# Designing a nanobody against the toxin YoeB

Target, the bacterial toxin YoeB: MWRIQESPEVYFELIESPELVQKKYIIWKDLVKQSGPFLPGKGWSTEKLSGPLQGFYSARLNKKWRVIFEFSGKVKIVGVRSVTPHLYSKVSRKI

Starting nanobody: EVQLVESGGGLVQAGGSLRLSCVASGIDISIFSMAWYRQPPGNERDWVATIGNSGTSYADSVKGRFTVSRDNAKNTLYLQMNSLEPEDTATYYCWDNFNQIWGQGTLVTVSS

Backbone model:
Amino acid sequence: MWRIQESPEVYFELIESPELVQKKYIIWKDLVKQSGPFLPGKGWSTEKLSGPLQGFYSARLNKKWRVIFEFSGKVKIVGVRSVTPHLYSKVSRKI
Amino acid sequence: EVQLVESGGGLVQAGGSLRLSCVASGIDISIFSMAWYRQPPGNERDWVATIGNSGTSYADSVKGRFTVSRDNAKNTLYLQMNSLEPEDTATYYCWDNFNQIWGQGTLVTVSS
Repeated sequence: MWRIQESPEVYFELIESPELVQKKYIIWKDLVKQSGPFLPGKGWSTEKLSGPLQGFYSARLNKKWRVIFEFSGKVKIVGVRSVTPHLYSKVSRKI
Repeated sequence: EVQLVESGGGLVQAGGSLRLSCVASGIDISIFSMAWYRQPPGNERDWVATIGNSGTSYADSVKGRFTVSRDNAKNTLYLQMNSLEPEDTATYYCWDNFNQIWGQGTLVTVSS
């Protein structure tokens, strides 16, 4: 079973997000805890990022909102870095 | 509680080498990614290199010259800097992105 840890920024990003995004994020977390970070199908569209975001992954919560995360397979922890509607170029400046 | 302490900076001639260290306490640097940034005099902090579980990445300006690594037993992050140029002059910081914690910085001055 996988554990999820959230960067401090995530709390503030979630309270600013739409309620439906918050609900979808909870569903995403529950599935990741059971199955790990690479969820099959159904629009999650988990992808590996490149460039300054190399080592991070993105999953879709809706058309705009993404979960940006990294993980350690050795200890089975997913670290959520951001939940954001911003373009990946803007997220990379924060990292 | 969480603390990052950089060391190894100094004055070096162009073409020279330095190795920077960042000793961490209060966190395990092996779990998530760690990075080096640098701040040239009078400028903003620029990303230099990242090391994580899926590998390493580098800014174009340092590729082939700098190597990031970590020693998990010593909880220490390293930056090996070779073929230094005057444009590499900056204060270098290690960065824990997940916890959003900076080190104090170590100054590198590269003379021509």

The site spans target strands (Q5, E6, E70, I77 to R81), a loop around P52 and Q54, and a helix carrying E9. Binder positions 30–33 lie in CDR1, 50–57 in CDR2 and 97–100 in CDR3, numbered sequentially along the chain.

All structures and binding changes here are computed, not measured. Each variant mutates the reference, the best binder so far.

## Variant 1

Q: Binder G55 grazes target Q54. Would G55A be expected to bind less well than the reference?

A: Yes, weaker binding is predicted. Alanine rests against Q54, so contacts don't explain the loss; the loop may need glycine's flexibility.

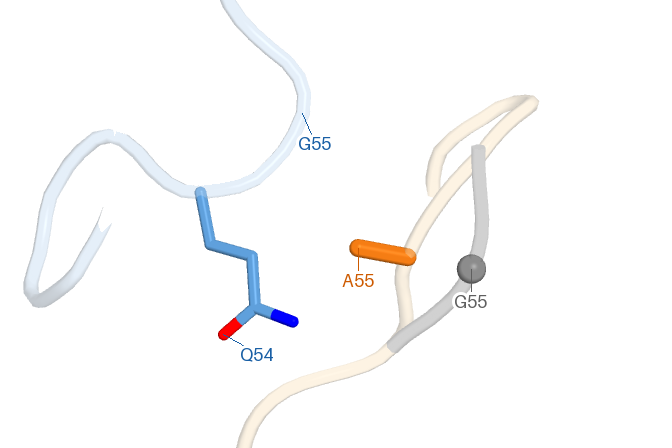
G55A near target Q54 and G55, with the old side chain gray, the new orange and target residues blue. These views use one predicted model apiece and draw its polar contacts as dashes; some don't hold up in repeat predictions, and the text doesn't count them.

## Variant 2

Q: Binder S30 and G52 make no lasting target contact. Would S30G/G52S be predicted to bind weaker or stronger?

A: Stronger, as modelled, and it becomes the reference. Binder S52 hydrogen-bonds to target Q54, and binder T50 to the target's P52 backbone. G30 touches nothing, so the serine is the likelier contributor, though neither mutation is tested alone.

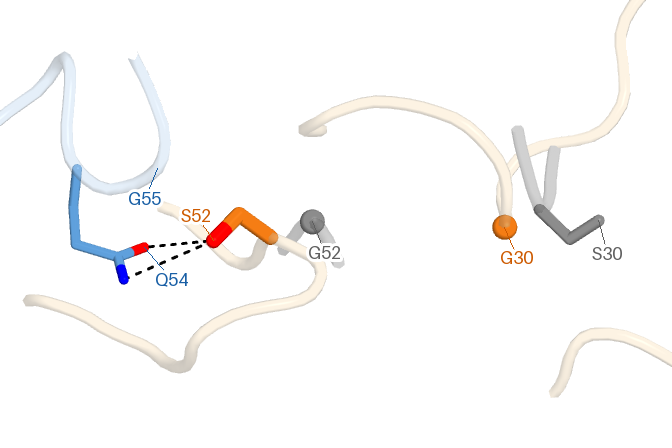
S30G/G52S near target Q54 and G55.

## Variant 3

Q: Binder S33, T50 and S54 hydrogen-bond to target E70, P52 and Q54 respectively; binder N99 brushes target P8. Does S33E/T50R/S54G/N99I gain or lose predicted affinity?

A: It loses heavily, with no reliable placement on the target. Glutamate beside target E70 may be repelled, but four mutations obscure the cause.

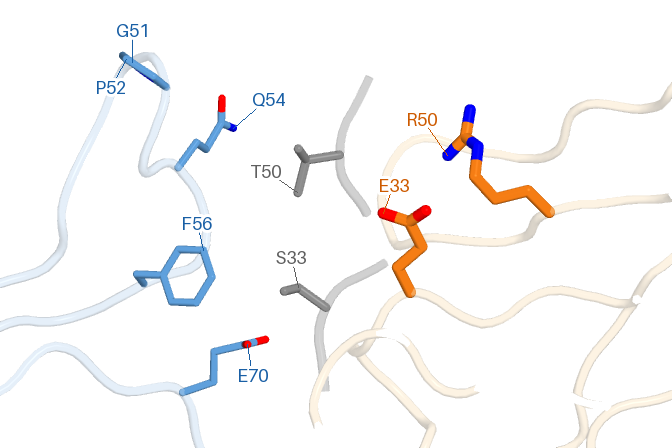
S33E/T50R near target P52, F56 and E70.

## Variant 4

Q: Binder F32 lies against target E70, F71, I77 and G79, and binder N97 contacts target F56 and hydrogen-bonds to R81. Binder G55 and N99 touch only lightly. Is predicted binding better with F32M/G55S/N97R/N99Y?

A: No, far worse, and no trustworthy complex emerges. Arginine near target R81 and the lost ring at 32 are both plausible causes.

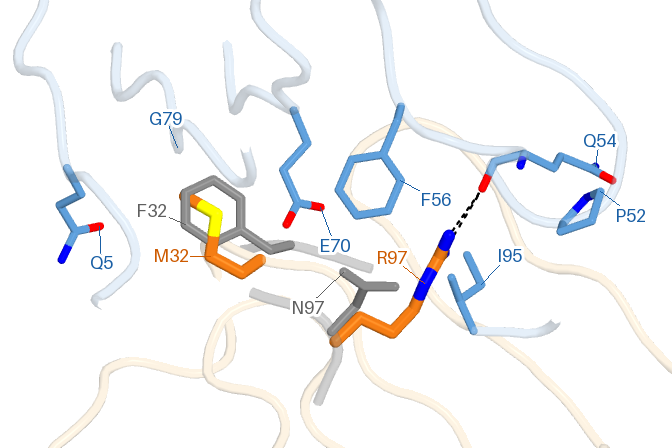
F32M/N97R near target F56, E70 and G79.

## Variant 5

Q: Binder S54 hydrogen-bonds to target Q54, binder F98 covers target Q5 to S7 and G79, binder N99 brushes target P8, and binder Q100 hydrogen-bonds to target S7 and E9. Is S54V/F98L/N99R/Q100R expected to bind more tightly or more loosely?

A: More tightly, by prediction, making it the reference. Binder R100 forms salt bridges with target E9 and E13, and binder R99 hydrogen-bonds to target Q5. Binder L98 meets target G79 to R81, while binder V54 makes little contact. Charge pairing with the acidic helix plausibly helps, despite nearby target R81.

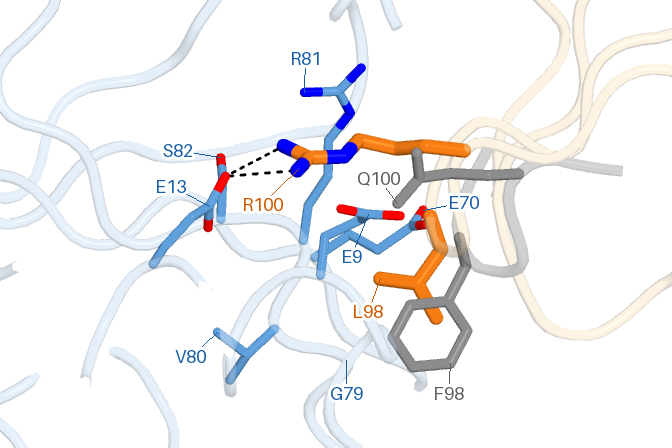
F98L/Q100R near target E9, E13 and R81.

## Variant 6

Q: Binder F32 contacts target E70, F71, I77 and G79; binder S52 hydrogen-bonds to target Q54. Is weaker binding expected from F32L/S52I?

A: Yes, it is predicted to be much weaker. The binder shifts, leucine misses I77 and G79, and isoleucine cannot make serine's bond. Framework W47 also leaves target G51 and P52. Either mutation could be responsible.

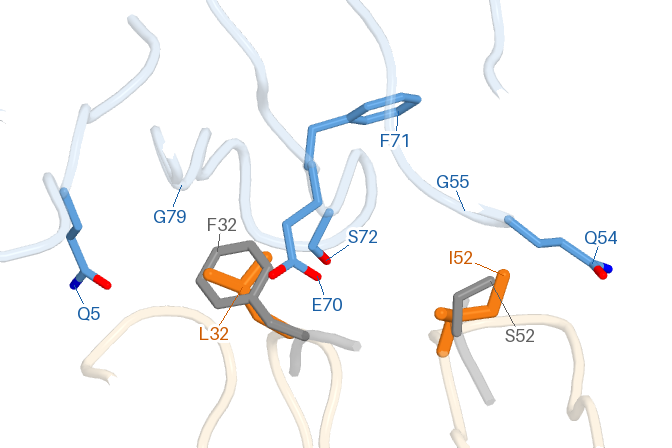
F32L/S52I near target Q54, E70 and F71.

## Variant 7

Q: Binder N97 hydrogen-bonds to target P52 and R81; binder L98 lies along target G79 to R81. Would N97F/L98G be expected to bind weaker or stronger?

A: Weaker, the prediction says. Phenylalanine contacts target F56 and I95 but loses both bonds, while glycine keeps only a backbone bond to target S7. Removing the side chain at 98 probably leaves a gap.

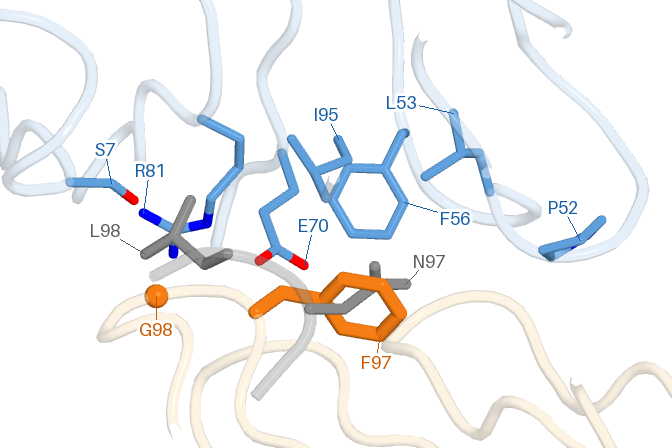
N97F/L98G near target S7, F56 and R81.

## Variant 8

Q: Binder T50 hydrogen-bonds to the target's P52 backbone; binder R100 pairs with target E9 and E13. Does T50W/R100T gain or lose predicted affinity?

A: It loses a great deal. Tryptophan meets target F56, the binder moves, and both salt bridges vanish. Added bulk and lost charge may each contribute.

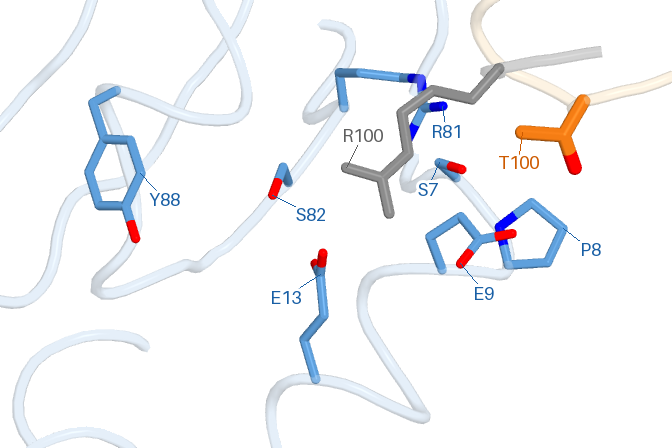
R100T near target E9, E13 and R81.

## Variant 9

Q: Binder I31 skims target S72; binder R99 hydrogen-bonds to target Q5 and S7 and touches P8. Is predicted binding better with I31V/R99L?

A: No, worse. Valine remains peripheral, and leucine only grazes arginine's former partners. The missing polar contacts are a likely, though unisolated, cause.

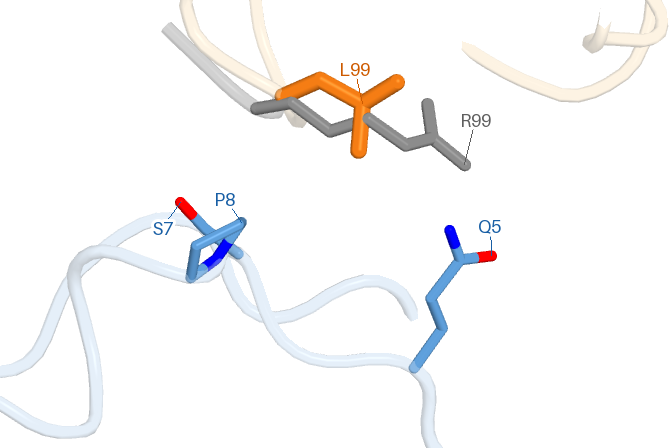
R99L near target Q5, S7 and P8.

## Variant 10

Q: Binder N97 touches target F56 and hydrogen-bonds to P52 and R81. Is N97Y expected to bind more tightly or more loosely?

A: More loosely. Tyrosine keeps the P52 bond and reaches target L53, but the R81 bond goes, and binder S52 releases target Q54. A ring here may crowd the neighboring contacts.

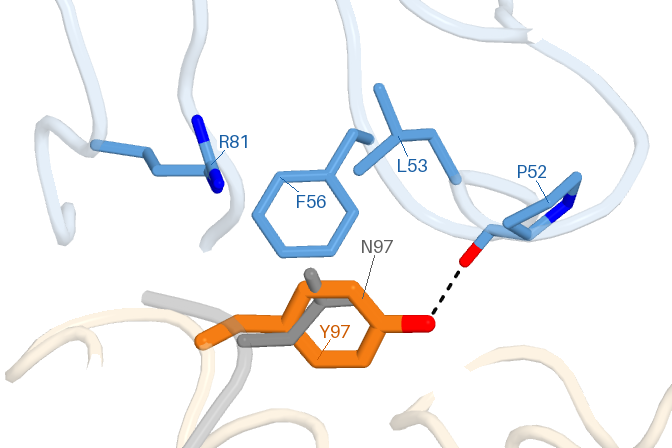
N97Y near target P52, L53, F56 and R81.

## Variant 11

Q: Binder L98 contacts target G79 to R81, its backbone bonded to S7. Is weaker binding expected from L98F?

A: No, better binding is predicted, and this becomes the reference. The restored phenylalanine keeps those contacts and also covers target Q5 to S7, apparently bridging two strands better than leucine. Variant 5 therefore probably improves despite F98L.

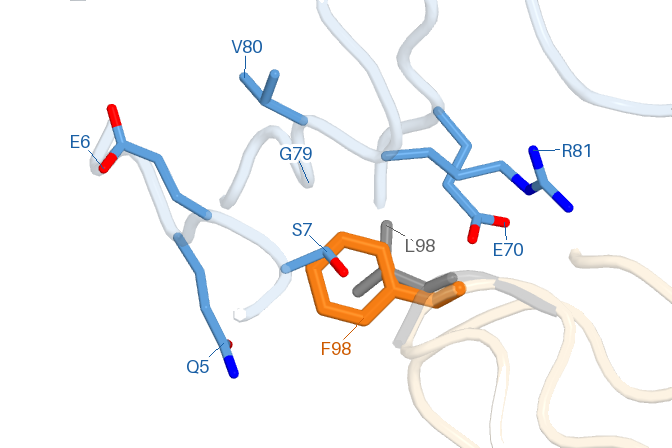
L98F near target Q5 to S7 and G79 to R81.

## Variant 12

Q: Binder R100 lies against target E9, forms a salt bridge with E13 and hydrogen-bonds to the R81 backbone. Would R100N be predicted to bind weaker or stronger?

A: Far weaker, as computed. Asparagine hardly reaches E9 and makes neither bond. This lone mutation suggests that arginine's length, charge or both matter greatly.

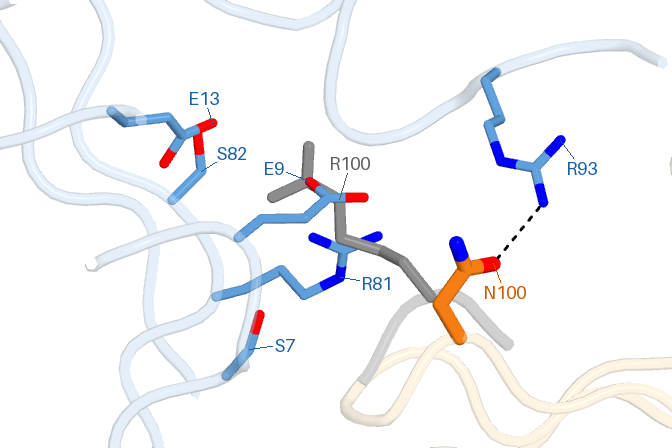
R100N near target E9, E13 and R81.

## Variant 13

Q: Binder I31 is peripheral, while binder S52, F98 and R100 engage target Q54, the strands and E13 respectively. Does I31V/S52R/F98Y/R100H gain or lose predicted affinity?

A: It loses substantially. The binder shifts, and although binder R52 and Y98 form new hydrogen bonds, histidine contacts only target P8. Losing R100 could suffice to explain the drop.

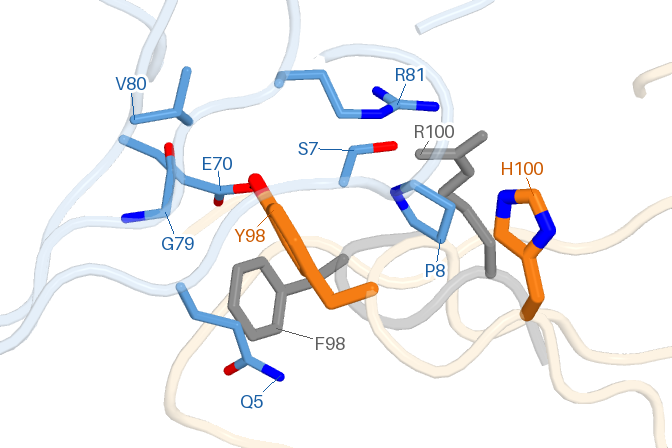
Overlay of F98Y/R100H near target P8, E70 and G79.

## Variant 14

Q: Binder F32 rests on target E70, I77 and G79; binder R100 pairs with target E13. Is predicted binding better with F32Y/R100Q?

A: No, worse. Tyrosine keeps its contacts and hydrogen-bonds to target Q5. Glutamine still touches target E9 and R81 but forms no salt bridge. Its reach or tyrosine's bond may explain why the loss is milder than with R100N.

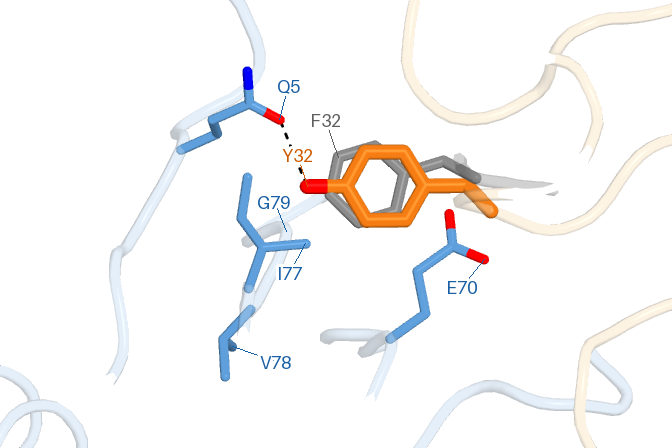
F32Y near target Q5, E70, I77 and G79.

## Variant 15

Q: Binder I31 skims target S72, V75 and I77; binder R100 spans target E9, E13 and R81. Is I31D/R100S expected to bind more tightly or more loosely?

A: Much more loosely. Aspartate makes little contact, and serine's hydrogen bond to E9 seems a poor substitute for the salt bridge.

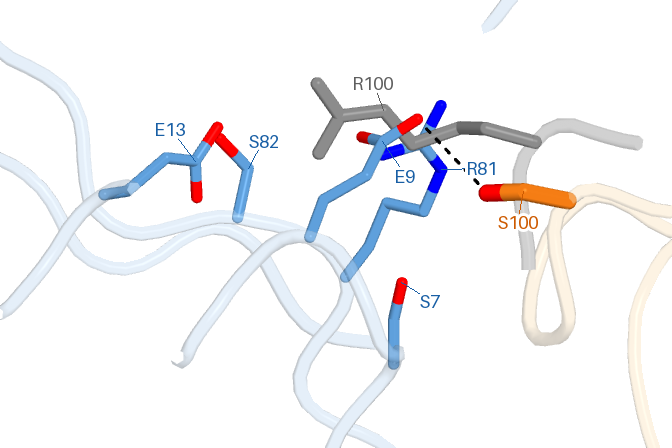
R100S near target E9, E13 and R81.

## Variant 16

Q: Binder G55 grazes target Q54; binder F98 covers target Q5 to S7 and G79 to R81. Is weaker binding expected from G55S/F98D?

A: Yes, it is predicted to be far weaker, with no dependable position on the target. Aspartate probably puts a charge near target E70 where a ring fits, though G55S may contribute.

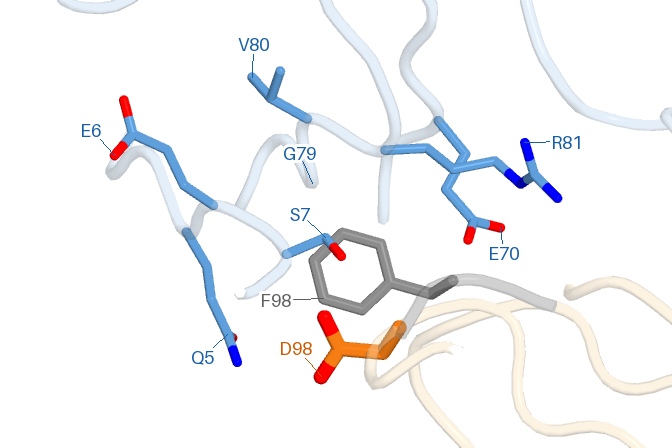
Overlay of F98D near target S7, E70 and G79.

## Variant 17

Q: Binder S33 touches target F56, its backbone bonded to E70. Would S33T be predicted to bind weaker or stronger?

A: Weaker, as modelled. Threonine keeps both contacts and adds a hydrogen bond to E70, but binder T50 and R99 lose packing against target P52 and P8. The extra methyl may nudge the interface.

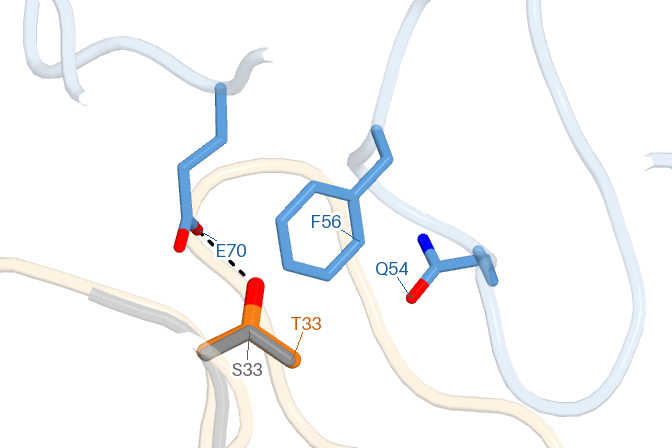
S33T near target Q54, F56 and E70.

## Variant 18

Q: Binder G55 grazes target Q54; binder R100 bonds with target E13 and R81. Does G55S/R100V gain or lose predicted affinity?

A: It loses sharply. Binder S55 hydrogen-bonds to Q54, but binder S52 no longer does, and valine touches only target E9. The missing arginine is again the main suspect.

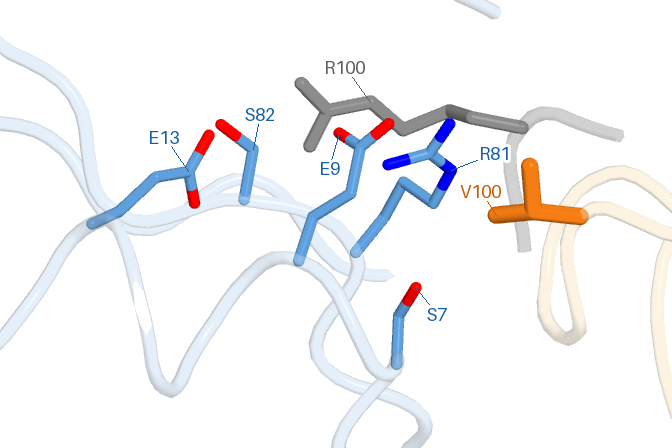
R100V near target E9, E13 and R81.

## Variant 19

Q: Binder F32 rests on target E70, I77 and G79; binder T50, S52 and N53 hydrogen-bond to target P52, Q54 and F71 respectively. Is predicted binding better with F32A/T50E/S52G/N53T?

A: No, far worse, and no credible complex forms. Replacing a ring and three bonding residues probably removes too much support at once.

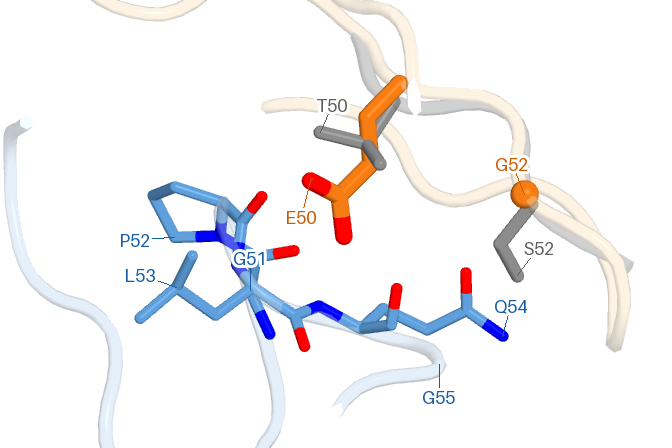
Overlay of T50E/S52G near target G51 to G55.

## The best design

Variant 11 carries S30G/G52S/S54V/N99R/Q100R and is predicted to bind far better than the starting nanobody.

Final sequence: EVQLVESGGGLVQAGGSLRLSCVASGIDIGIFSMAWYRQPPGNERDWVATISNVGTSYADSVKGRFTVSRDNAKNTLYLQMNSLEPEDTATYYCWDNFRRIWGQGTLVTVSS

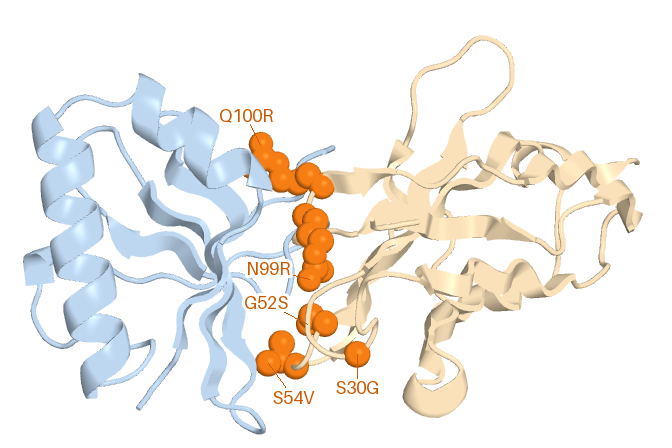
The whole final complex, with the target pale blue, the binder pale orange and side chains differing from the start as orange spheres.

## What this target wants

In CDR3, the predictions favor a long, positive arginine at binder position 100, facing target E9 and E13, and phenylalanine at 98, across the target strands. They prefer compact, polar asparagine at 97 for target P52 and R81, and, less certainly, arginine at 99.

In CDR1, they favor small serine at 33 beside target F56 and E70, and probably a ring at 32 against target I77 and G79. In CDR2, they retain polar binder T50, S52 and N53, bonded to target P52, Q54 and F71, with glycine at binder 55. Framework W47 and Y37 add contacts with target P52 and I95 respectively.

The predictions disfavor replacing R100, putting rings at 97 and enlarging 33 or 55. Acidic residues near target E70 also look risky, though they appear only alongside other mutations. An added contact is no guarantee of better predicted binding, as G55A and S33T show.